# Interface substitutions in a minibinder against an Akkermansia MarR family regulator

The target was a MarR family transcriptional regulator from Akkermansia.

Target sequence: MNQTEDMEELDPVGMIHQLACCFTQQRMMASQVAVLTAIAKNPAITSGPIVRMTGLSVPNTGRILNYLAEVGDVTFVREEPPRPDYPSTRRHFYITPEGVGTVKKLVHHLGWGEINRFRIVKENDSSQLYKFL

Starting minibinder: GPYTRDEAQRQISRLVKASYYALQANDPDALRRVRDQAGALLARVPEREKQQRTQLTAIFNAVQNRLEELA

Structure prediction before any mutation:
Amino acid sequence: MNQTEDMEELDPVGMIHQLACCFTQQRMMASQVAVLTAIAKNPAITSGPIVRMTGLSVPNTGRILNYLAEVGDVTFVREEPPRPDYPSTRRHFYITPEGVGTVKKLVHHLGWGEINRFRIVKENDSSQLYKFL
Amino acid sequence: GPYTRDEAQRQISRLVKASYYALQANDPDALRRVRDQAGALLARVPEREKQQRTQLTAIFNAVQNRLEELA
Repeated sequence: MNQTEDMEELDPVGMIHQLACCFTQQRMMASQVAVLTAIAKNPAITSGPIVRMTGLSVPNTGRILNYLAEVGDVTFVREEPPRPDYPSTRRHFYITPEGVGTVKKLVHHLGWGEINRFRIVKENDSSQLYKFL
Repeated sequence: GPYTRDEAQRQISRLVKASYYALQANDPDALRRVRDQAGALLARVPEREKQQRTQLTAIFNAVQNRLEELA
């Protein structure tokens, strides 16, 4: 559904409906958006804080992080192991330019970025996303 | 030394940890050091190594954005 420049007033139920429709139209689950935006606002974040912020389970958070990395919306780097046979180290996540594009599409589709005070007018890259958010 | 993928990846892993602590501390000097090191390493990483270039670009942008916020 195209919710364009209409001047209709938003109530709390209408805002929830608009948000839910935005996720559906972008083919994203609410949990995926929660994880992506957590990373966008918190560069270098690891999975523990994401679990705490979102209320998602540990296994589900891991699956979502893997999916976002696979589609290219985020990237990650593991900490250097303290010794060669160390099992695994934490992953630190960053949003990519592709992920910034995804967040911008969500903001545009919601119409919330059309208000002059909150509109992003700078060039598209991850540095502009941090200023946007 | 000459570029190798494995050595570059170790350097990226050290940079991510440095970026994590610099961001936590909001330390402009540490942020600038990470930014400059990420940029220097990115200049050495071949164009074909898309994952490493993506990682370094993300680190660079994260610390640069924070520096601009702190300015």

All structures and binding effects described here were predicted by computation, and none was measured.

## Contacts around target Y94, H92 and E80

Round 1 introduced A58→H/I59→E into binder helix 3, and predicted affinity fell sharply. Both original residues had rested against target Y94, whereas the variant could not be placed reliably. Added bulk and charge probably suited this aromatic contact poorly. The starting design was retained.

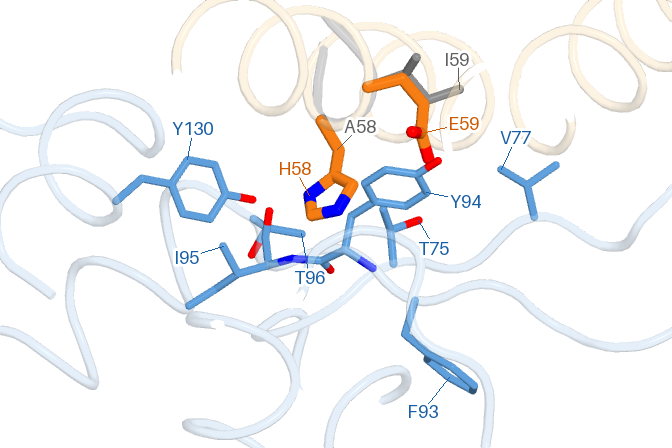
A58→H/I59→E laid onto the earlier pose near target V77 and Y94, with old side chains gray, new ones orange and target residues blue. In every panel, a dashed line is a polar contact in that particular model; a bond that most other predictions lack is treated as absent in the text.

In round 2, I12→F/Y20→D in helix 1 was predicted to be severely damaging. Binder F12 only grazed target V77, against which I12 had packed. D20 stayed against target A44 and H92 but offered a small carboxylate in place of a ring. Poorer packing plausibly outweighed new contacts with target E123 and R119.

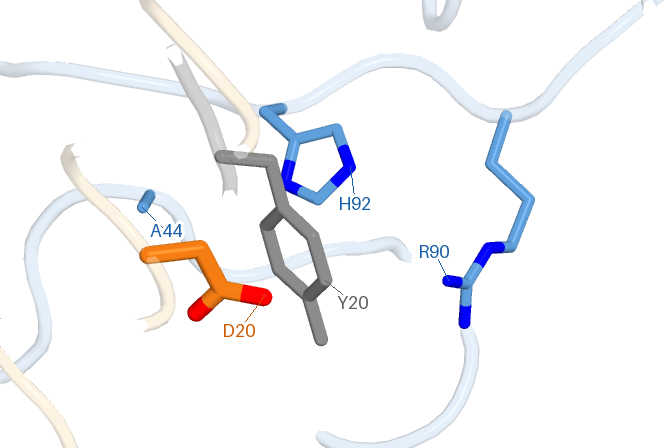
Y20→D beside target A44, R90 and H92.

Predicted affinity fell with R14→Y/L23→F in round 3. Binder R14 had formed a salt bridge with target E80, but uncharged Y14 found no lasting partner. Since F23 preserved the leucine's contact with target P43, the lost charge pair was a possible, though unisolated, cause.

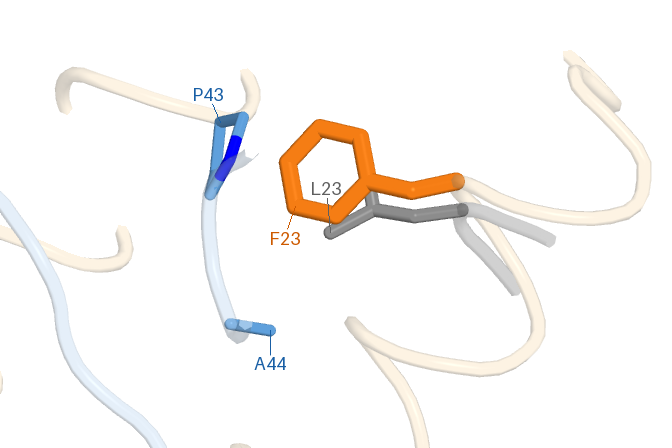
L23→F beside target P43 and A44.

Round 4 combined Y20→W/R66→W, which was predicted to be damaging. Binder W20 kept the contacts with target A44 and H92 and added R90, while W66 settled against target P43, which R66 had only brushed. Binder K17 also engaged target E79. These gains did not explain the decline.

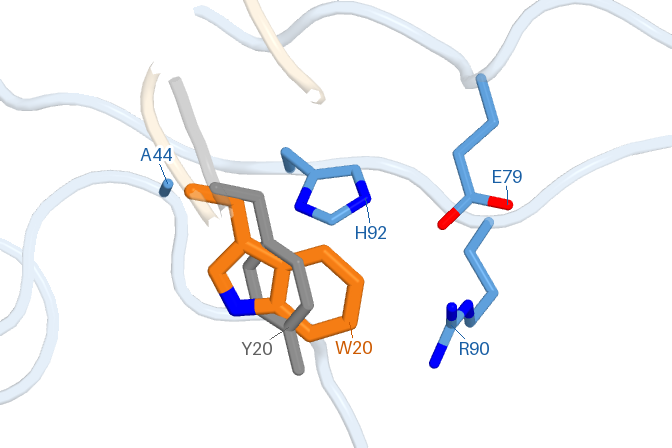
Y20→W among target A44, E79, R90 and H92.

The pair R10→I/E68→P, in round 5, was predicted to be tolerated. Binder I10 scarcely reached target E80, suggesting that the salt bridge from R10 was dispensable. Position 68, near the end of helix 3, had no stable target contact before or after. The starting sequence remained the best design so far.

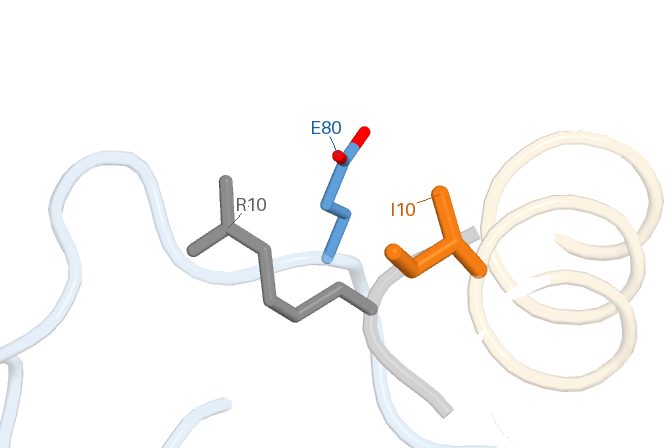
R10→I beside target E80.

## Helix 3 and the surface around target P43, Y94 and P97

With A58→K/I59→V in round 6, predicted affinity fell steeply. No dependable binding arrangement emerged once these two contacts with target Y94 were altered. A long, charged lysine may not have fitted the alanine's space, although the shorter valine could also have contributed.

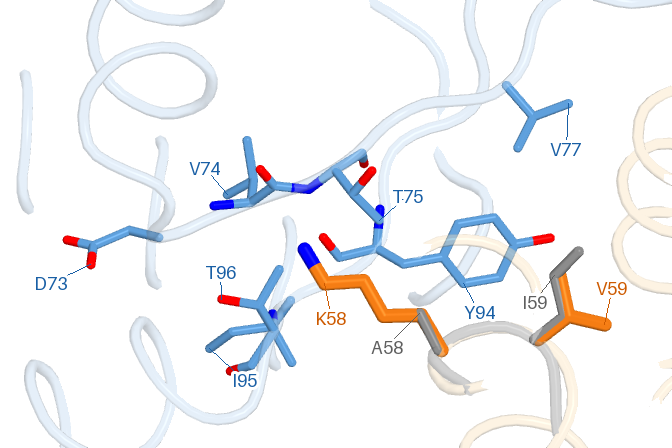
A58→K/I59→V laid onto the earlier pose near target T75, V77 and Y94.

Round 7 tested R14→P/A62→P, which was predicted to be highly damaging. Binder P14 lost the salt bridge to target E80, and P62 retained target P43 but not Y94. The binder shifted, and its S13 lost a hydrogen bond to the backbone of target R78. Proline lacks an amide hydrogen and may have distorted both helices.

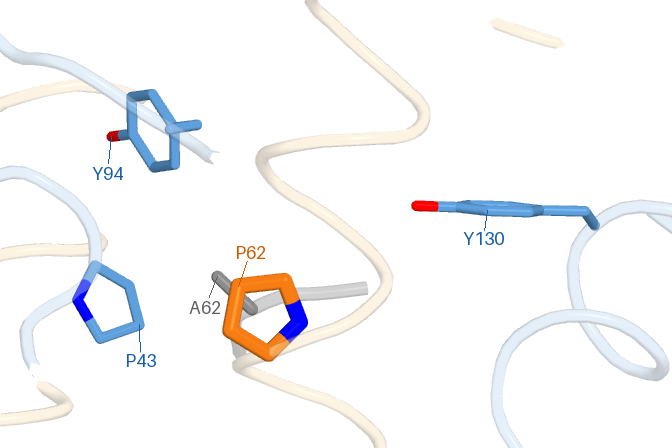
A62→P near target P43, Y94 and Y130.

In round 8, I59→L/A62→V brought a large fall in predicted affinity. Both positions still met target Y94, and V62 still met target P43. However, binder A58 lost its contact with Y94, and binder R14 its salt bridge to target E80. A branched valine in place of alanine may have disturbed the close fit.

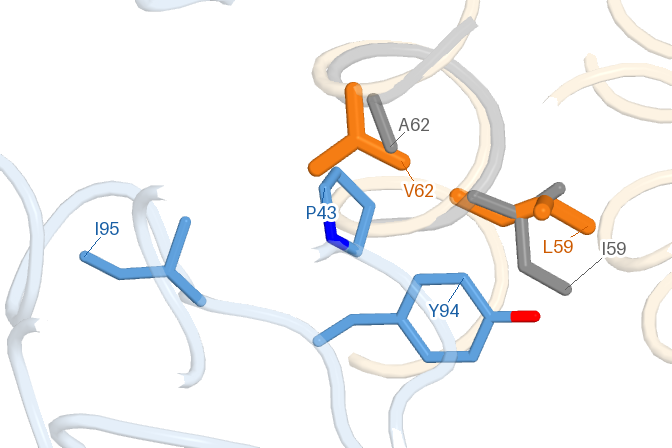
I59→L/A62→V near target P43 and Y94, with the old binder laid onto the new pose.

I59→H/N65→E, in round 9, was predicted to be strongly damaging. The variant had no reliable placement on the target. Because binder N65 had lacked a steady partner, replacing hydrophobic I59 with a polar ring against target Y94 seemed the likelier cause.

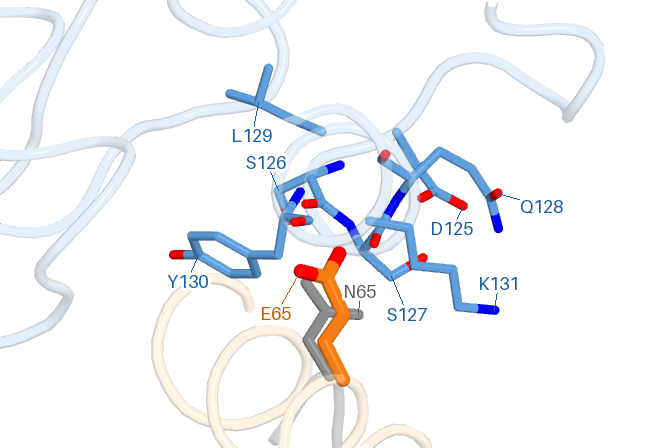
N65→E laid onto the earlier pose near target residues D125 to K131.

Round 10 introduced K17→Q/N61→M, and predicted affinity rose. Binder Q17 lay against target E79, which K17 had only skimmed. M61 reached target P97, whereas N61 had made no stable contact, and binder T57 also met P97. Flexible, nonpolar methionine plausibly suited the proline ring, although either substitution could have supplied the gain. This variant became the best design so far.

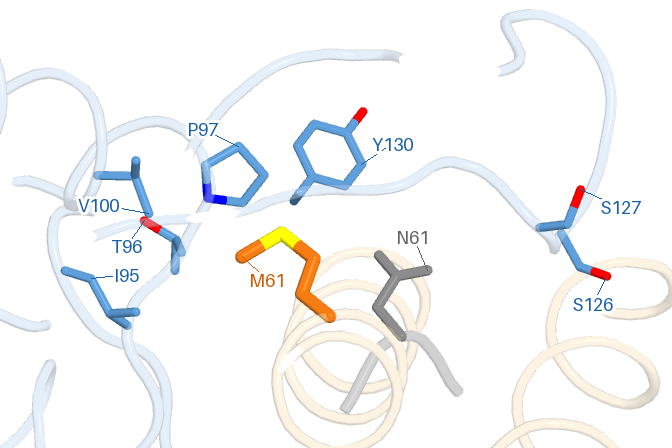
N61→M near target T96, P97, V100 and Y130.

Predicted affinity was essentially unchanged by I59→L/F60→W in round 11, and the pair was not kept. Binder L59 preserved the packing against target Y94, while neither aromatic residue at position 60 held a target contact. Tolerance of leucine here pointed to A62→V as the more probable liability in round 8.

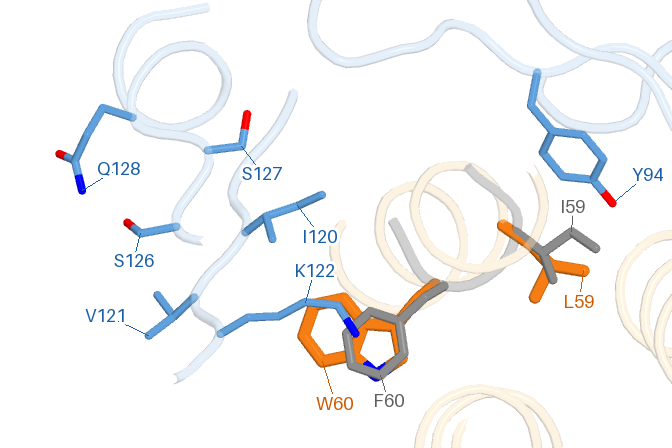
I59→L/F60→W with target Y94, V121 and S126 to Q128.

In round 12, A62→M/R66→L was predicted to be very damaging. Binder A62 had fitted against target P43 and Y94, with R66 at the fringe of P43, but the variant could not be positioned with confidence. As with valine and proline, methionine may have exceeded the room at position 62.

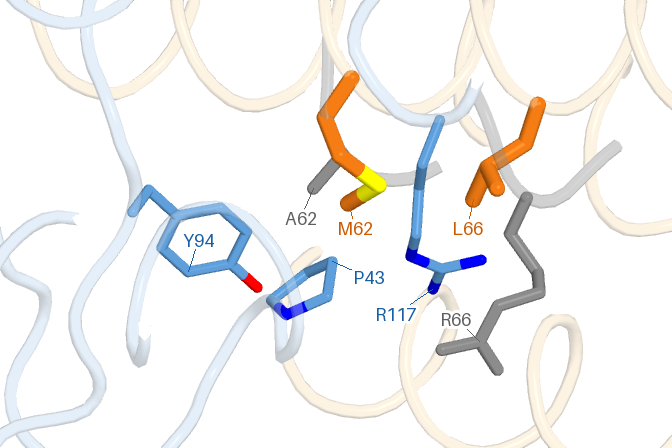
A62→M/R66→L near target P43, Y94 and R117.

## Helices 1 and 3 across the target's strands and their margins

Round 13 paired L23→Y/M61→Y, and predicted affinity fell markedly. Binder Y23 still touched target P43, but Y61 exchanged target P97 for S126, S127 and Y130. The binder moved, and its T57 also left P97. The rigid, polar-tipped tyrosine may have been unable to sit where methionine had.

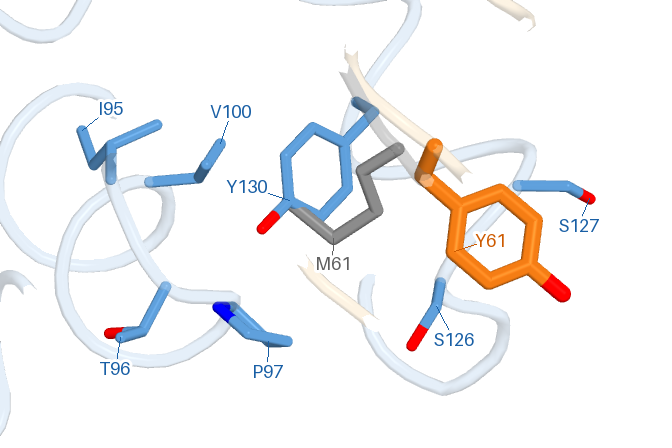
M61→Y among target P97, S126, S127 and Y130.

Y20→W/Q55→S, in round 14, was predicted to be severely damaging. Binder Q55 had hydrogen-bonded to the backbone of target F76 and leaned on V77, and serine appeared too short to do either well. W20 kept target A44 but lost H92. A new hydrogen bond from binder Q51 to target T75 evidently did not compensate.

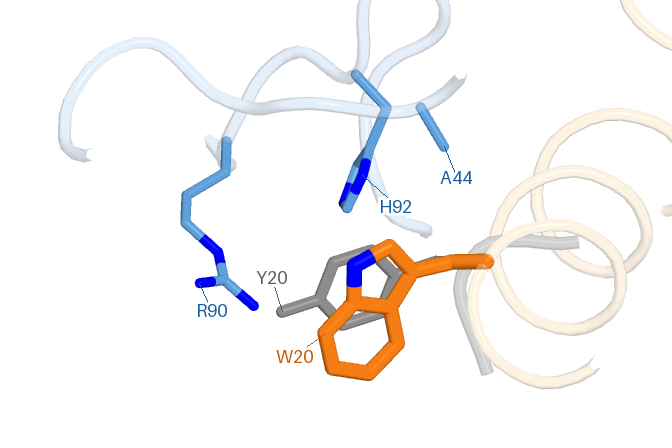
Y20→W beside target A44, R90 and H92.

Round 15 tested R14→Q/F60→W, which was predicted to be tolerated. Binder Q14 replaced the salt bridge to target E80 with a hydrogen bond, and W60 again had no steady partner. Set against the tyrosine and proline variants, this suggested that a polar link to E80 could suffice without a charge. The round 10 design was retained.

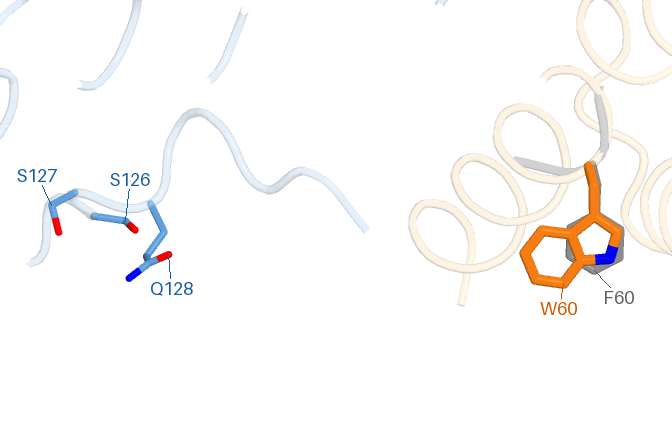
F60→W near target S126, S127 and Q128.

In round 16, V16→A/T54→L was predicted to be advantageous. Binder A16 kept the valine's contacts with target V77, H92 and Y94, and its backbone gained a hydrogen bond to Y94. L54, like T54, lay against target T75 and T96. The binder shifted, its Q51 forming a hydrogen bond to target T75 as its T57 left target P97. Alanine may have allowed a closer approach while leucine added nonpolar surface, but their effects were not separated. Both were kept.

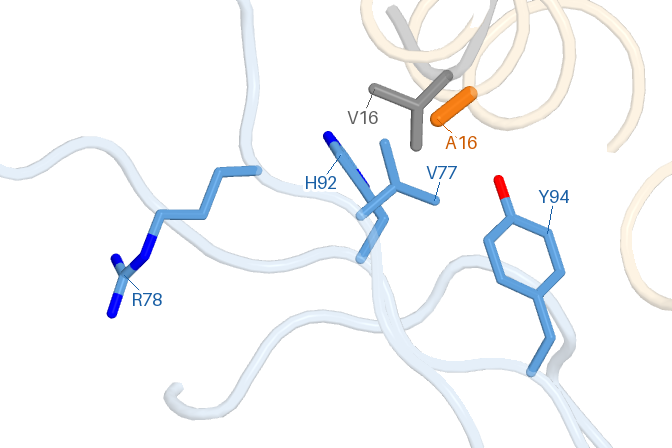
V16→A among target V77, R78, H92 and Y94.

## The interface as a whole

The best design overall carried V16→A/K17→Q/T54→L/N61→M. It had a confidently modelled interface and a predicted affinity far above that of the starting design.

Final sequence: GPYTRDEAQRQISRLAQASYYALQANDPDALRRVRDQAGALLARVPEREKQQRLQLTAIFMAVQNRLEELA

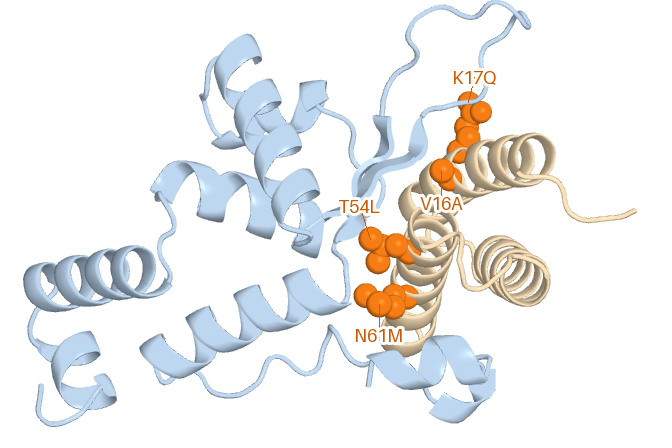
The final complex, with the target pale blue, the binder pale orange and side chains that differ from the start as orange spheres.

The predictions favored a close fit around target Y94, with alanine at binder positions 16, 58 and 62, isoleucine or leucine at 59, and a hydrogen bond from S19. Around this centre, they favored largely nonpolar packing by binder I12 on target V77, Y20 on A44 and H92, L23 on P43, L54 on T75 and T96, and M61 on P97.

The preferred polar contacts ran from binder S13 and Q55 to the target backbone at R78 and F76, from Q17 to target E79, and from arginine or glutamine at 14 to target E80. Binder positions 10, 60 and 68 appeared more permissive.

Because substitutions were always paired, individual liabilities remained inferences. The predictions disfavored designs with larger residues at binder position 58 or 62, polar ones at 59, proline at 14 or 62, serine at 55, aspartate at 20, or new aromatic side chains at 12, 14, 20, 23, 61 or 66.